The binder covers a surface built from helices, strands and adjoining loops on a DUF1059 domain-containing protein from Bradyrhizobium. It is an antibody Fv, numbered sequentially along each chain. All structures and changes in binding described here are computed, and none has been checked by experiment.

Target sequence, possibly one domain of the protein: MPSFDVRFIKTVCDDTGHEHRACQAAFKVDAVSLSSAAQLAEADFCRQKGVRDWTIFADSMELRTPPALPSAWGG

Starting design: VH: QVQLVQSGAEVKKPGSSVKVSCKASGGSLSSYGYSWVRQAPGQGLEWMGGINTKFGTTNYAQKFQGRVTITADESTSTAYMELSSLRSEDTAVYYCARSNTVLESGVGPFYVWGQGTLVTVSS VL: AIRMTQSPSSVSASVGDRVTITCRASQGIDIALAWYQQKPGRAPKLLISTASLLKSGVPSRFSGGGSGRGFTLTISSLQLEDFATYYCQQVLDDPTTFGQGTKVEIK

Predicted starting complex, target first:
């Protein structure tokens, strides 16, 4: 089953007014698809934080397709 | 605090094109998924397509393939939807919507919606 | 595309009534289901994501449930501000699709 990297990101502003993207949480989620992984990650993040709406703690949730498997020789 | 502000209502002739803008205001530059959803008078919601500014991907519903073009200008935080070869059945309110779930492919739920743009197609 | 079918198409109800709206998917969508409220002349508002996760600012009288192909939105004690049209949306597969809507009207 593919493993997806999931990040919960918040844009924060420092004392000088510059914006930064801060990772609030990161998960590896085994799922059949990106959409399934997003659902599982949202549920897990909400459970860990004791809330129903993850956007209380983060601005975005980013998910990437897992990289292709290396060849049999790979490193 | 993010607001999606759309361009104003338009009246168009059949066969022409329309381009609707959607500006994200009150927020910083961030990569998000933006979609366009339309609603004909008295009808339900219909997804037309979307663009993911983080991954640079564009998806269109098959019904609109070849007639719709969705673009984004990150420097102005503005997304655009252009629909060509307009017909009377394209009369609808056109919404832009943003998903905070940023997928390399696919579309998440829409957390923020623009106010809608009425496009009327009449002869 | 995955078809989403809502029932009923409309319901007439009084303040204080319990209202349940059903949404069925043409194939399994796990919990990839969102619910929206739309009032006349306004954009939809996200109420629930992931079938059951209530969004901030949404009153606790709203709840969602289900998985696979069958889903419900329940309003435990209907209020005046709840008279609106409700839509479900599947977010599992491209293209994302909405149900036809359920109009909740004052009796």
């Amino acid at each position: 089953m593919p493993s997806f990297d999931v990040r919960f990101i918040k844009t924060v502003c420092d004392d000088t007014g510059h914006e930064h993207r801060a990772c609030q949480a990161a998960f590896k989620v085994d799922a059949v698809s990106l959409s399934s992984a997003a659902q599982l990650a949202e549920a897990d993040f909400c459970r860990q934080k004791g809330v129903r709406d993850w956007t209380i703690f983060a601005d975005s949730m980013e998910l990437r397709t897992p990289p292709a498997l290396p060849s049999a020789w790979g490193g | 605090q993010v607001q999606l502000v759309q361009s104003g209502a338009e009246v168009k002739k059949p066969g022409s094109s329309v381009k609707v803008s959607c500006k994200a205001s009150g927020g910083s530059l961030s990569s998000y998924g933006y979609s366009w959803v339309r609603q004909a008078p008295g009808q339900g919601l219909e997804w037309m397509g979307g663009i993911n500014t983080k991954f640079g991907t564009t998806n269109y519903a098959q019904k609109f393939q070849g007639r719709v073009t969705i673009t984004a200008d990150e420097s102005t935080s503005t997304a655009y939807m252009e629909l060509s070869s307009l017909r009377s059945e394209d009369t609808a309110v056109y919404y832009c919507a943003r998903s905070n779930t940023v997928l390399e492919s696919g579309v998440g739920p829409f957390y923020v919606w623009g106010q809608g743009t009425l496009v009327t197609v009449s002869s | 595309a995955i078809r989403m079918t809502q029932s009923p198409s409309s319901v007439s109800a009084s303040v204080g009534d319990r209202v349940t709206i059903t949404c069925r998917a043409s194939q399994g969508i796990d919990i990839a289901l969102a619910w929206y409220q739309q009032k006349p002349g306004r954009a939809p508002k996200l109420l629930i994501s992931t079938a059951s996760l209530l969004k901030s600012g949404v009153p606790s009288r709203f709840s969602g449930g289900g998985s696979g192909r069958g889903f419900t939105l329940t309003i435990s004690s209907l209020q005046l501000e709840d008279f609106a049209t409700y839509y479900c949306q599947q977010v599992l597969d491209d293209p994302t699709t909405f149900g036809q809507g359920t109009k909740v009207e004052i009796k």

At the start, the heavy-chain CDR-H3 loop pairs its backbone with the target strand at M61 and L63, while the light chain lies against target S35, Q39, E42 and D53. Each variant is made from, and compared with, the current lead, the best design so far.

## Heavy-chain Y32T

Heavy-chain Y32, in CDR-H1, rests against target D59 and S60. Does the Y32T variant outperform the starting design?

Prediction: No, it underperforms. The variant cannot be placed reliably on the target, but threonine may be too short to replace the ring's packing.

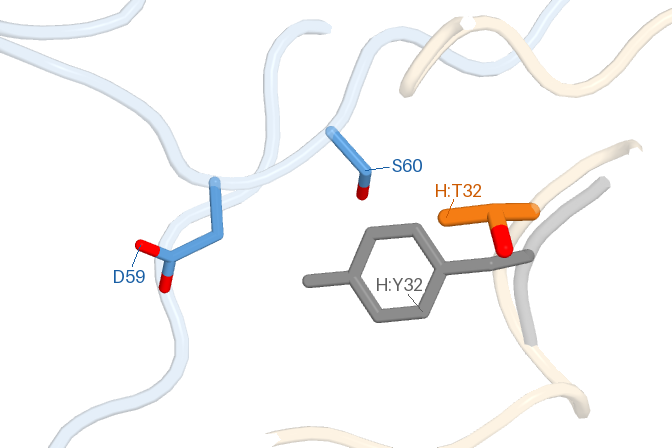
Heavy-chain Y32T beside target D59 and S60, with the old side chain gray, the new one orange and target residues blue. These views use one predicted model apiece and draw its polar contacts as dashes; the text goes by what most predictions agree on, which may be fewer bonds.

## Heavy-chain S31N

Heavy-chain S31, in CDR-H1, has no lasting contact with the target. Is S31N bad news for binding?

Prediction: No, binding rises sharply, and this variant becomes the current lead. Asparagine lies against target R21, so its extra reach probably puts an idle position to use. Elsewhere, heavy-chain K54 gains packing with target E62, and light-chain K55 loses its salt bridge to target D53.

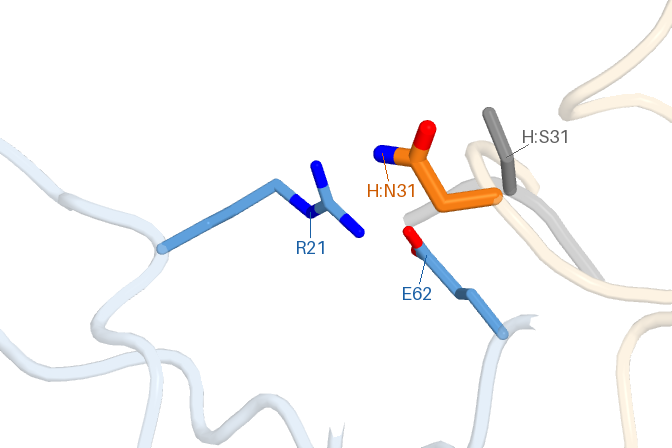
Heavy-chain S31N with target R21 and E62.

## Heavy-chain K54E/light-chain S49L

Heavy-chain K54, in CDR-H2, forms a salt bridge with target E62 near target R7, R21 and R64. Light-chain framework residue S49 hydrogen-bonds to target E42. How does K54E/S49L compare with the current lead?

Prediction: It probably underperforms by a wide margin. No dependable pose emerges. Glutamate might suit the arginines but could repel E62, and leucine cannot keep serine's hydrogen bond, so either may be responsible.

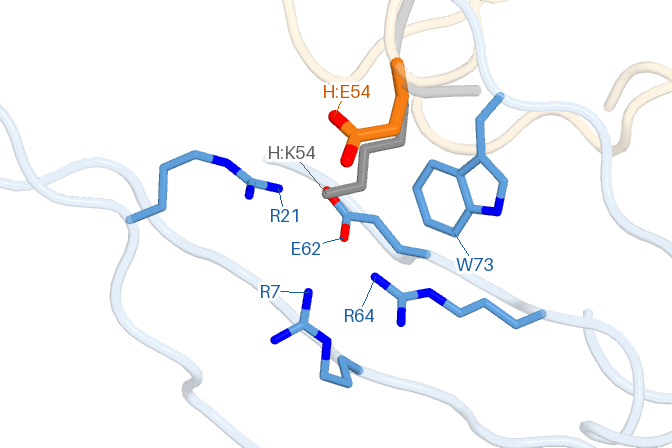
Heavy-chain K54E, laid onto the earlier pose, with target R7, R21, E62 and R64.

## Heavy-chain T57A/light-chain K55Y

Heavy-chain T57, in CDR-H2, makes no steady contact, while light-chain K55, in CDR-L2, pairs with target E42 and touches R52 and D53. Does T57A/K55Y beat the current lead?

Prediction: No, it falls far behind. Its placement is uncertain. Losing a positive charge beside acidic target residues is the likelier cause, though the mutations are not separated.

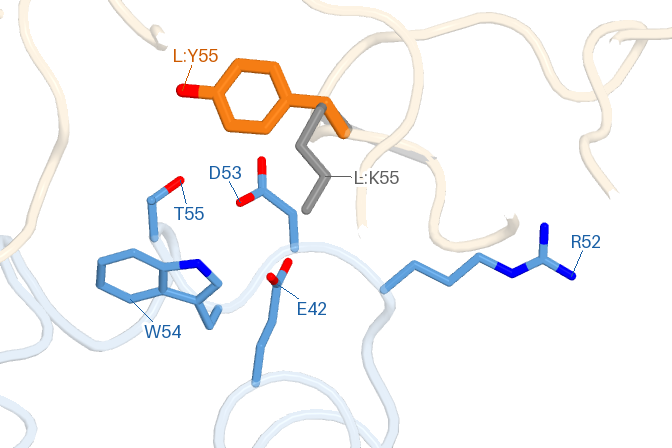
Light-chain K55Y, laid onto the earlier pose, with target E42, R52 and D53.

## Light-chain L92F

Light-chain L92, in CDR-L3, hydrogen-bonds through its backbone to target S35. Does L92F hurt binding?

Prediction: No, binding improves, and the mutation is kept. Phenylalanine only grazes target S35 and S36, which hardly explains the gain. The benefit may be indirect, as light-chain K55 regains its salt bridge to target D53.

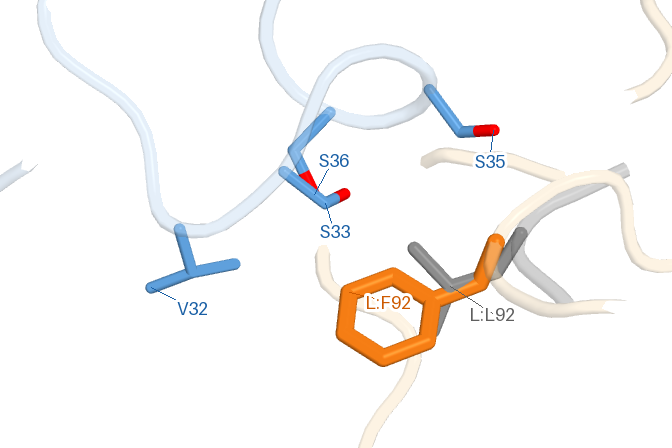
Light-chain L92F with target V32, S33, S35 and S36.

## Heavy-chain F55A/light-chain T50S

Heavy-chain F55, in CDR-H2, leans on target R64, and light-chain T50, in CDR-L2, hydrogen-bonds to target Q39 and E42. How does F55A/T50S fare against the current lead?

Prediction: It probably does far worse. Serine keeps those hydrogen bonds, but alanine loses touch with the target. Despite new contacts elsewhere, CDR-H3 loses its backbone pairing with target L63, suggesting that the mutations together shift the binder along the strand.

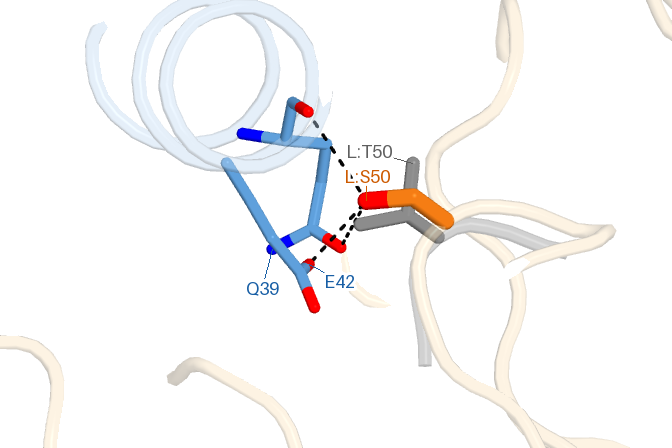
Light-chain T50S with target Q39 and E42.

## Heavy-chain E104T

Heavy-chain E104, in CDR-H3, forms a salt bridge with target R64 and bonds to the backbone of target L63 and T65. Does E104T outperform the current lead?

Prediction: No, it underperforms badly. Threonine keeps the hydrogen bonds and adds another to T65, but the salt bridge disappears. The negative charge seems to matter beside this arginine.

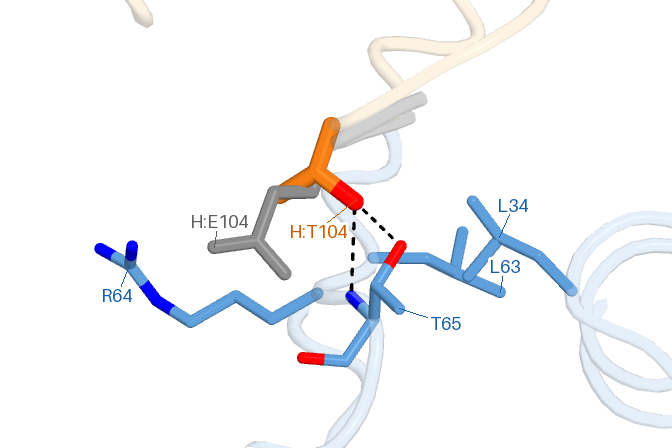
Heavy-chain E104T with target L63, R64 and T65.

## Heavy-chain G108V/light-chain S56M

Heavy-chain G108, in CDR-H3, has no regular target partner, and light-chain S56, in CDR-L2, hydrogen-bonds to target D53. Is G108V/S56M bad news for binding?

Prediction: No, binding rises, and both mutations carry forward. Methionine gives up the side-chain bond to D53 but keeps the backbone bond and packing. Valine makes no steady contact, yet may reshape its loop, since heavy-chain L103 now reaches target L34 and S35. Neither mutation can be credited alone.

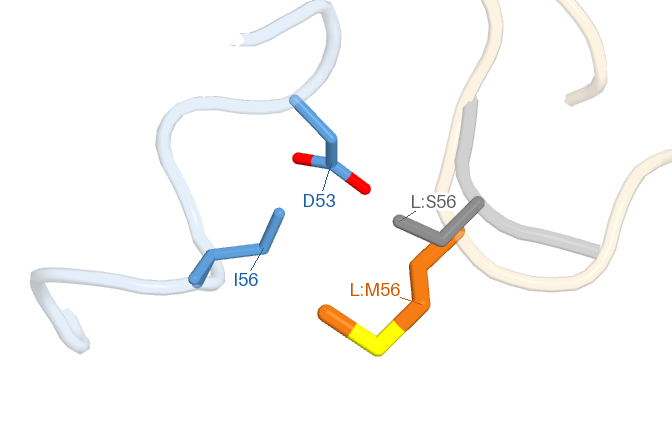
Light-chain S56M with target D53 and I56.

## Heavy-chain Y32N

In the current lead, heavy-chain Y32 sits against target S60. How does Y32N compare?

Prediction: It probably binds far less well. Asparagine finds no stable contact, and heavy-chain K54 and L103 lose some packing. As with threonine, a small polar side chain appears unable to stand in for the aromatic ring.

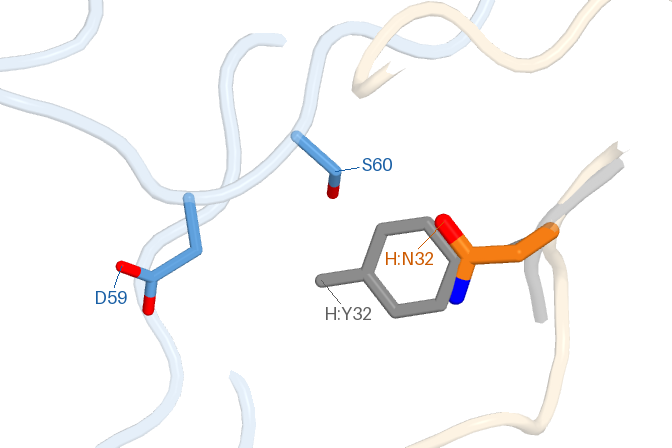
Heavy-chain Y32N with target D59 and S60.

## Light-chain K55Q

Light-chain K55 now forms salt bridges with target E42 and D53. Does K55Q improve on the current lead?

Prediction: No, it is much worse. No trustworthy pose is found. Glutamine is long and polar but neutral, which points to lysine's charge as the key feature and fits the earlier variant containing K55Y.

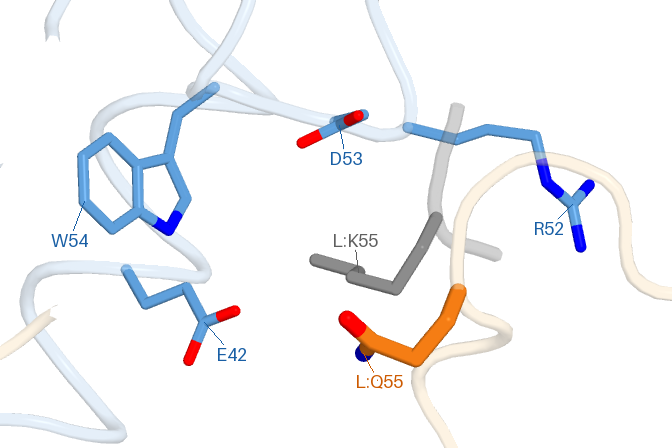
Light-chain K55Q with target E42, R52, D53 and W54.

## Heavy-chain N100Y/P109R

In CDR-H3, heavy-chain N100 touches target W54 and bonds to the backbone of target D59 and M61, while heavy-chain P109 brushes target Q39. Does N100Y/P109R harm binding?

Prediction: Yes, binding suffers greatly. The complex cannot be modelled with confidence. Tyrosine may crowd the strand, or losing proline may loosen the loop.

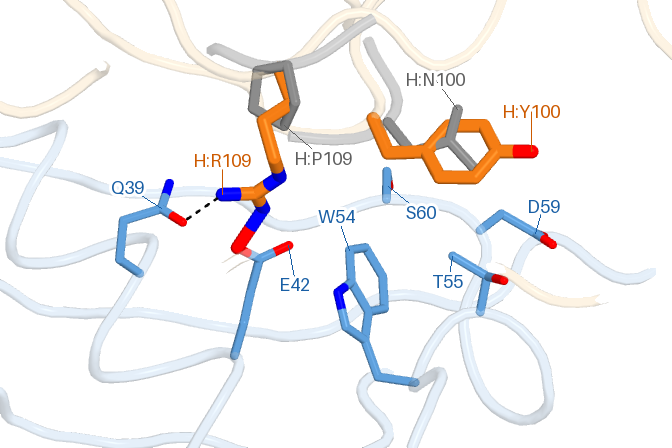
Heavy-chain N100Y/P109R with target Q39, E42, W54 and D59.

## Heavy-chain E104Q

Heavy-chain E104 lies along target R64 and hydrogen-bonds to target L63 and T65. How does E104Q measure up to the current lead?

Prediction: It probably underperforms. Glutamine still touches R64 and T65 but loses the backbone pairing with L63. Because it nearly matches glutamate in shape, the result again suggests a role for charge.

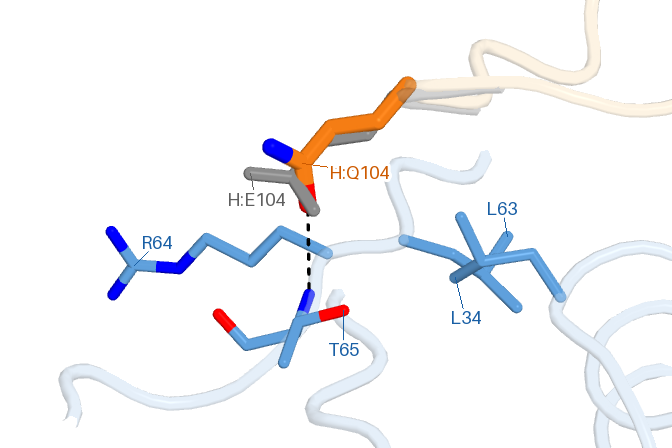
Heavy-chain E104Q with target L63, R64 and T65.

## Heavy-chain N100Q

Heavy-chain N100 contacts target W54 and the backbone of D59 and M61. Does N100Q outperform the current lead?

Prediction: No, performance is on par, and the mutation is not kept. Glutamine preserves these contacts and also reaches target T55, so the site apparently tolerates a slightly longer amide.

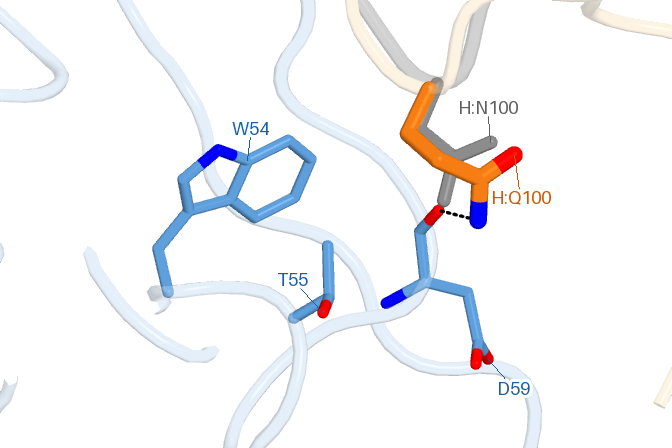
Heavy-chain N100Q with target W54, T55 and D59.

## Light-chain T50H/L53R

In CDR-L2, light-chain T50 hydrogen-bonds to target Q39 and E42, and light-chain L53 nestles against target E42 and C46. Is T50H/L53R bad news for binding?

Prediction: Yes, binding drops steeply. With no reliable pose, the cause is uncertain. The larger side chains may not fit against the helix, even though arginine could complement E42.

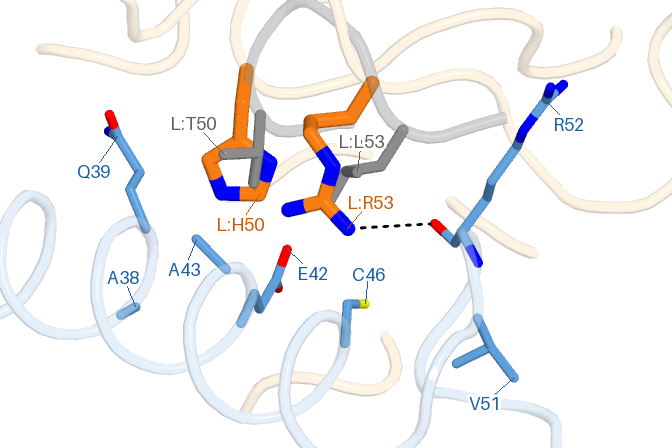
Light-chain T50H/L53R with target Q39, E42 and C46.

## Heavy-chain V102Y

Heavy-chain V102, in CDR-H3, pairs backbone to backbone with target M61 and L63. How does V102Y fare against the current lead?

Prediction: It probably falls far short. Tyrosine keeps that pairing and meets target S60 and E62, but heavy-chain E104 loses its backbone bond to L63, and heavy-chain K54 and L103 lose packing. The ring likely displaces its neighbours.

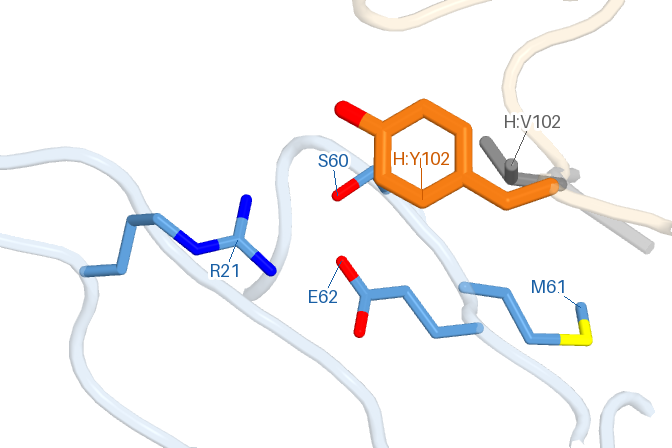
Heavy-chain V102Y with target R21, S60, M61 and E62.

## Heavy-chain K54N/E104T

Heavy-chain K54 forms a salt bridge with target E62, and heavy-chain E104 contacts target L63, R64 and T65. Does K54N/E104T beat the current lead?

Prediction: No, it trails by a long way. Asparagine only skims E62, and threonine is left with a faint touch on target L34. E104T was already very costly alone, so the share due to K54N is unclear.

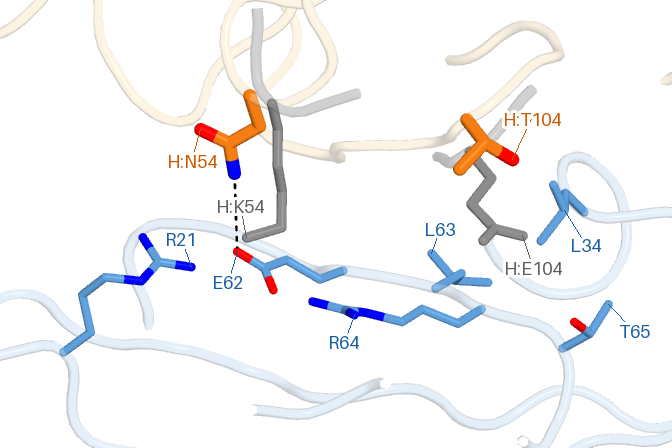
Heavy-chain K54N/E104T with target L34, E62, L63, R64 and T65.

## Heavy-chain F55W/T101V

Heavy-chain F55 now just grazes target L63, and heavy-chain T101, in CDR-H3, rests on target M61. Does F55W/T101V hurt binding?

Prediction: No, binding rises, and both mutations are kept. Tryptophan lightly touches target L63 and R64, and valine brushes target A38, W54 and M61. Valine may suit these largely nonpolar surroundings, but such faint contacts do not establish the cause or which mutation helps.

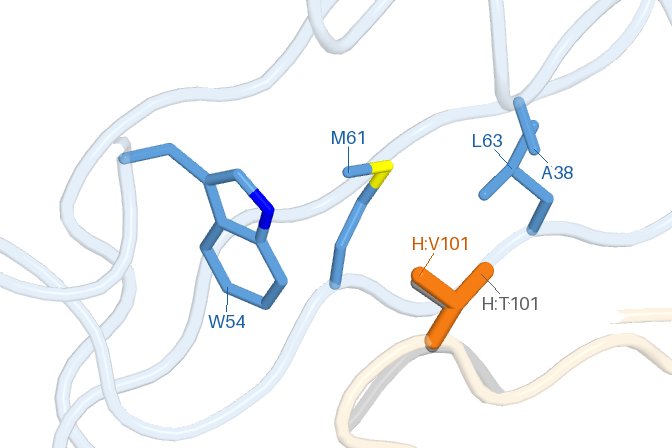
Heavy-chain T101V with target A38, W54, M61 and L63.

## Which design is best overall?

The best design combines heavy-chain S31N/F55W/T101V/G108V with light-chain S56M/L92F. It is predicted to bind far better than the start, through a confidently modelled interface.

Final design: VH: QVQLVQSGAEVKKPGSSVKVSCKASGGSLSNYGYSWVRQAPGQGLEWMGGINTKWGTTNYAQKFQGRVTITADESTSTAYMELSSLRSEDTAVYYCARSNVVLESGVVPFYVWGQGTLVTVSS VL: AIRMTQSPSSVSASVGDRVTITCRASQGIDIALAWYQQKPGRAPKLLISTASLLKMGVPSRFSGGGSGRGFTLTISSLQLEDFATYYCQQVFDDPTTFGQGTKVEIK

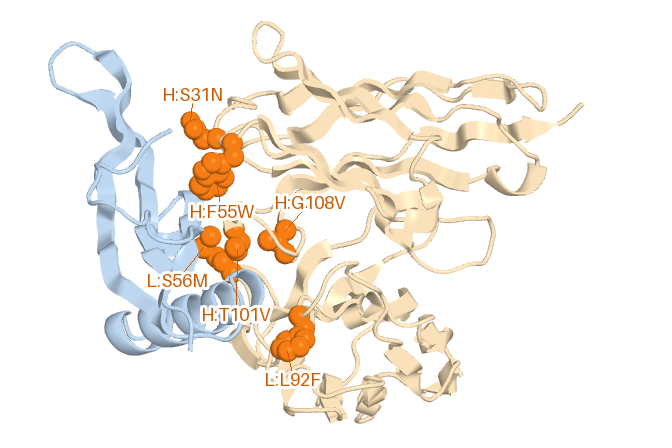
The final complex, with the target pale blue, the binder pale orange and side chains that differ from the start as orange spheres.

## What does this target want from a binder?

Along the target strand, the predictions favor backbone pairing through heavy-chain 100, 102 and 104, with an amide at 100, a compact side chain at 102 and glutamate at 104 beside target R64. They also favor heavy-chain N31 against target R21 and the ring of heavy-chain Y32 against target S60. Heavy-chain K54 pairs with target E62, while heavy-chain L103 and Y111, both left unvaried, supply packing.

On the light chain, they favor a positive charge at 55, between target E42 and D53, and phenylalanine over leucine at 92. Small hydroxyl side chains at light-chain 49 and 50 and leucine at 53 appear to suit the helix, though that evidence comes from paired mutations, as does the support for heavy-chain W55, V101 and V108 and light-chain M56.

The predictions argue against neutralizing light-chain K55 or heavy-chain E104, shrinking heavy-chain Y32, or placing bulky rings where CDR-H3 pairs with the strand.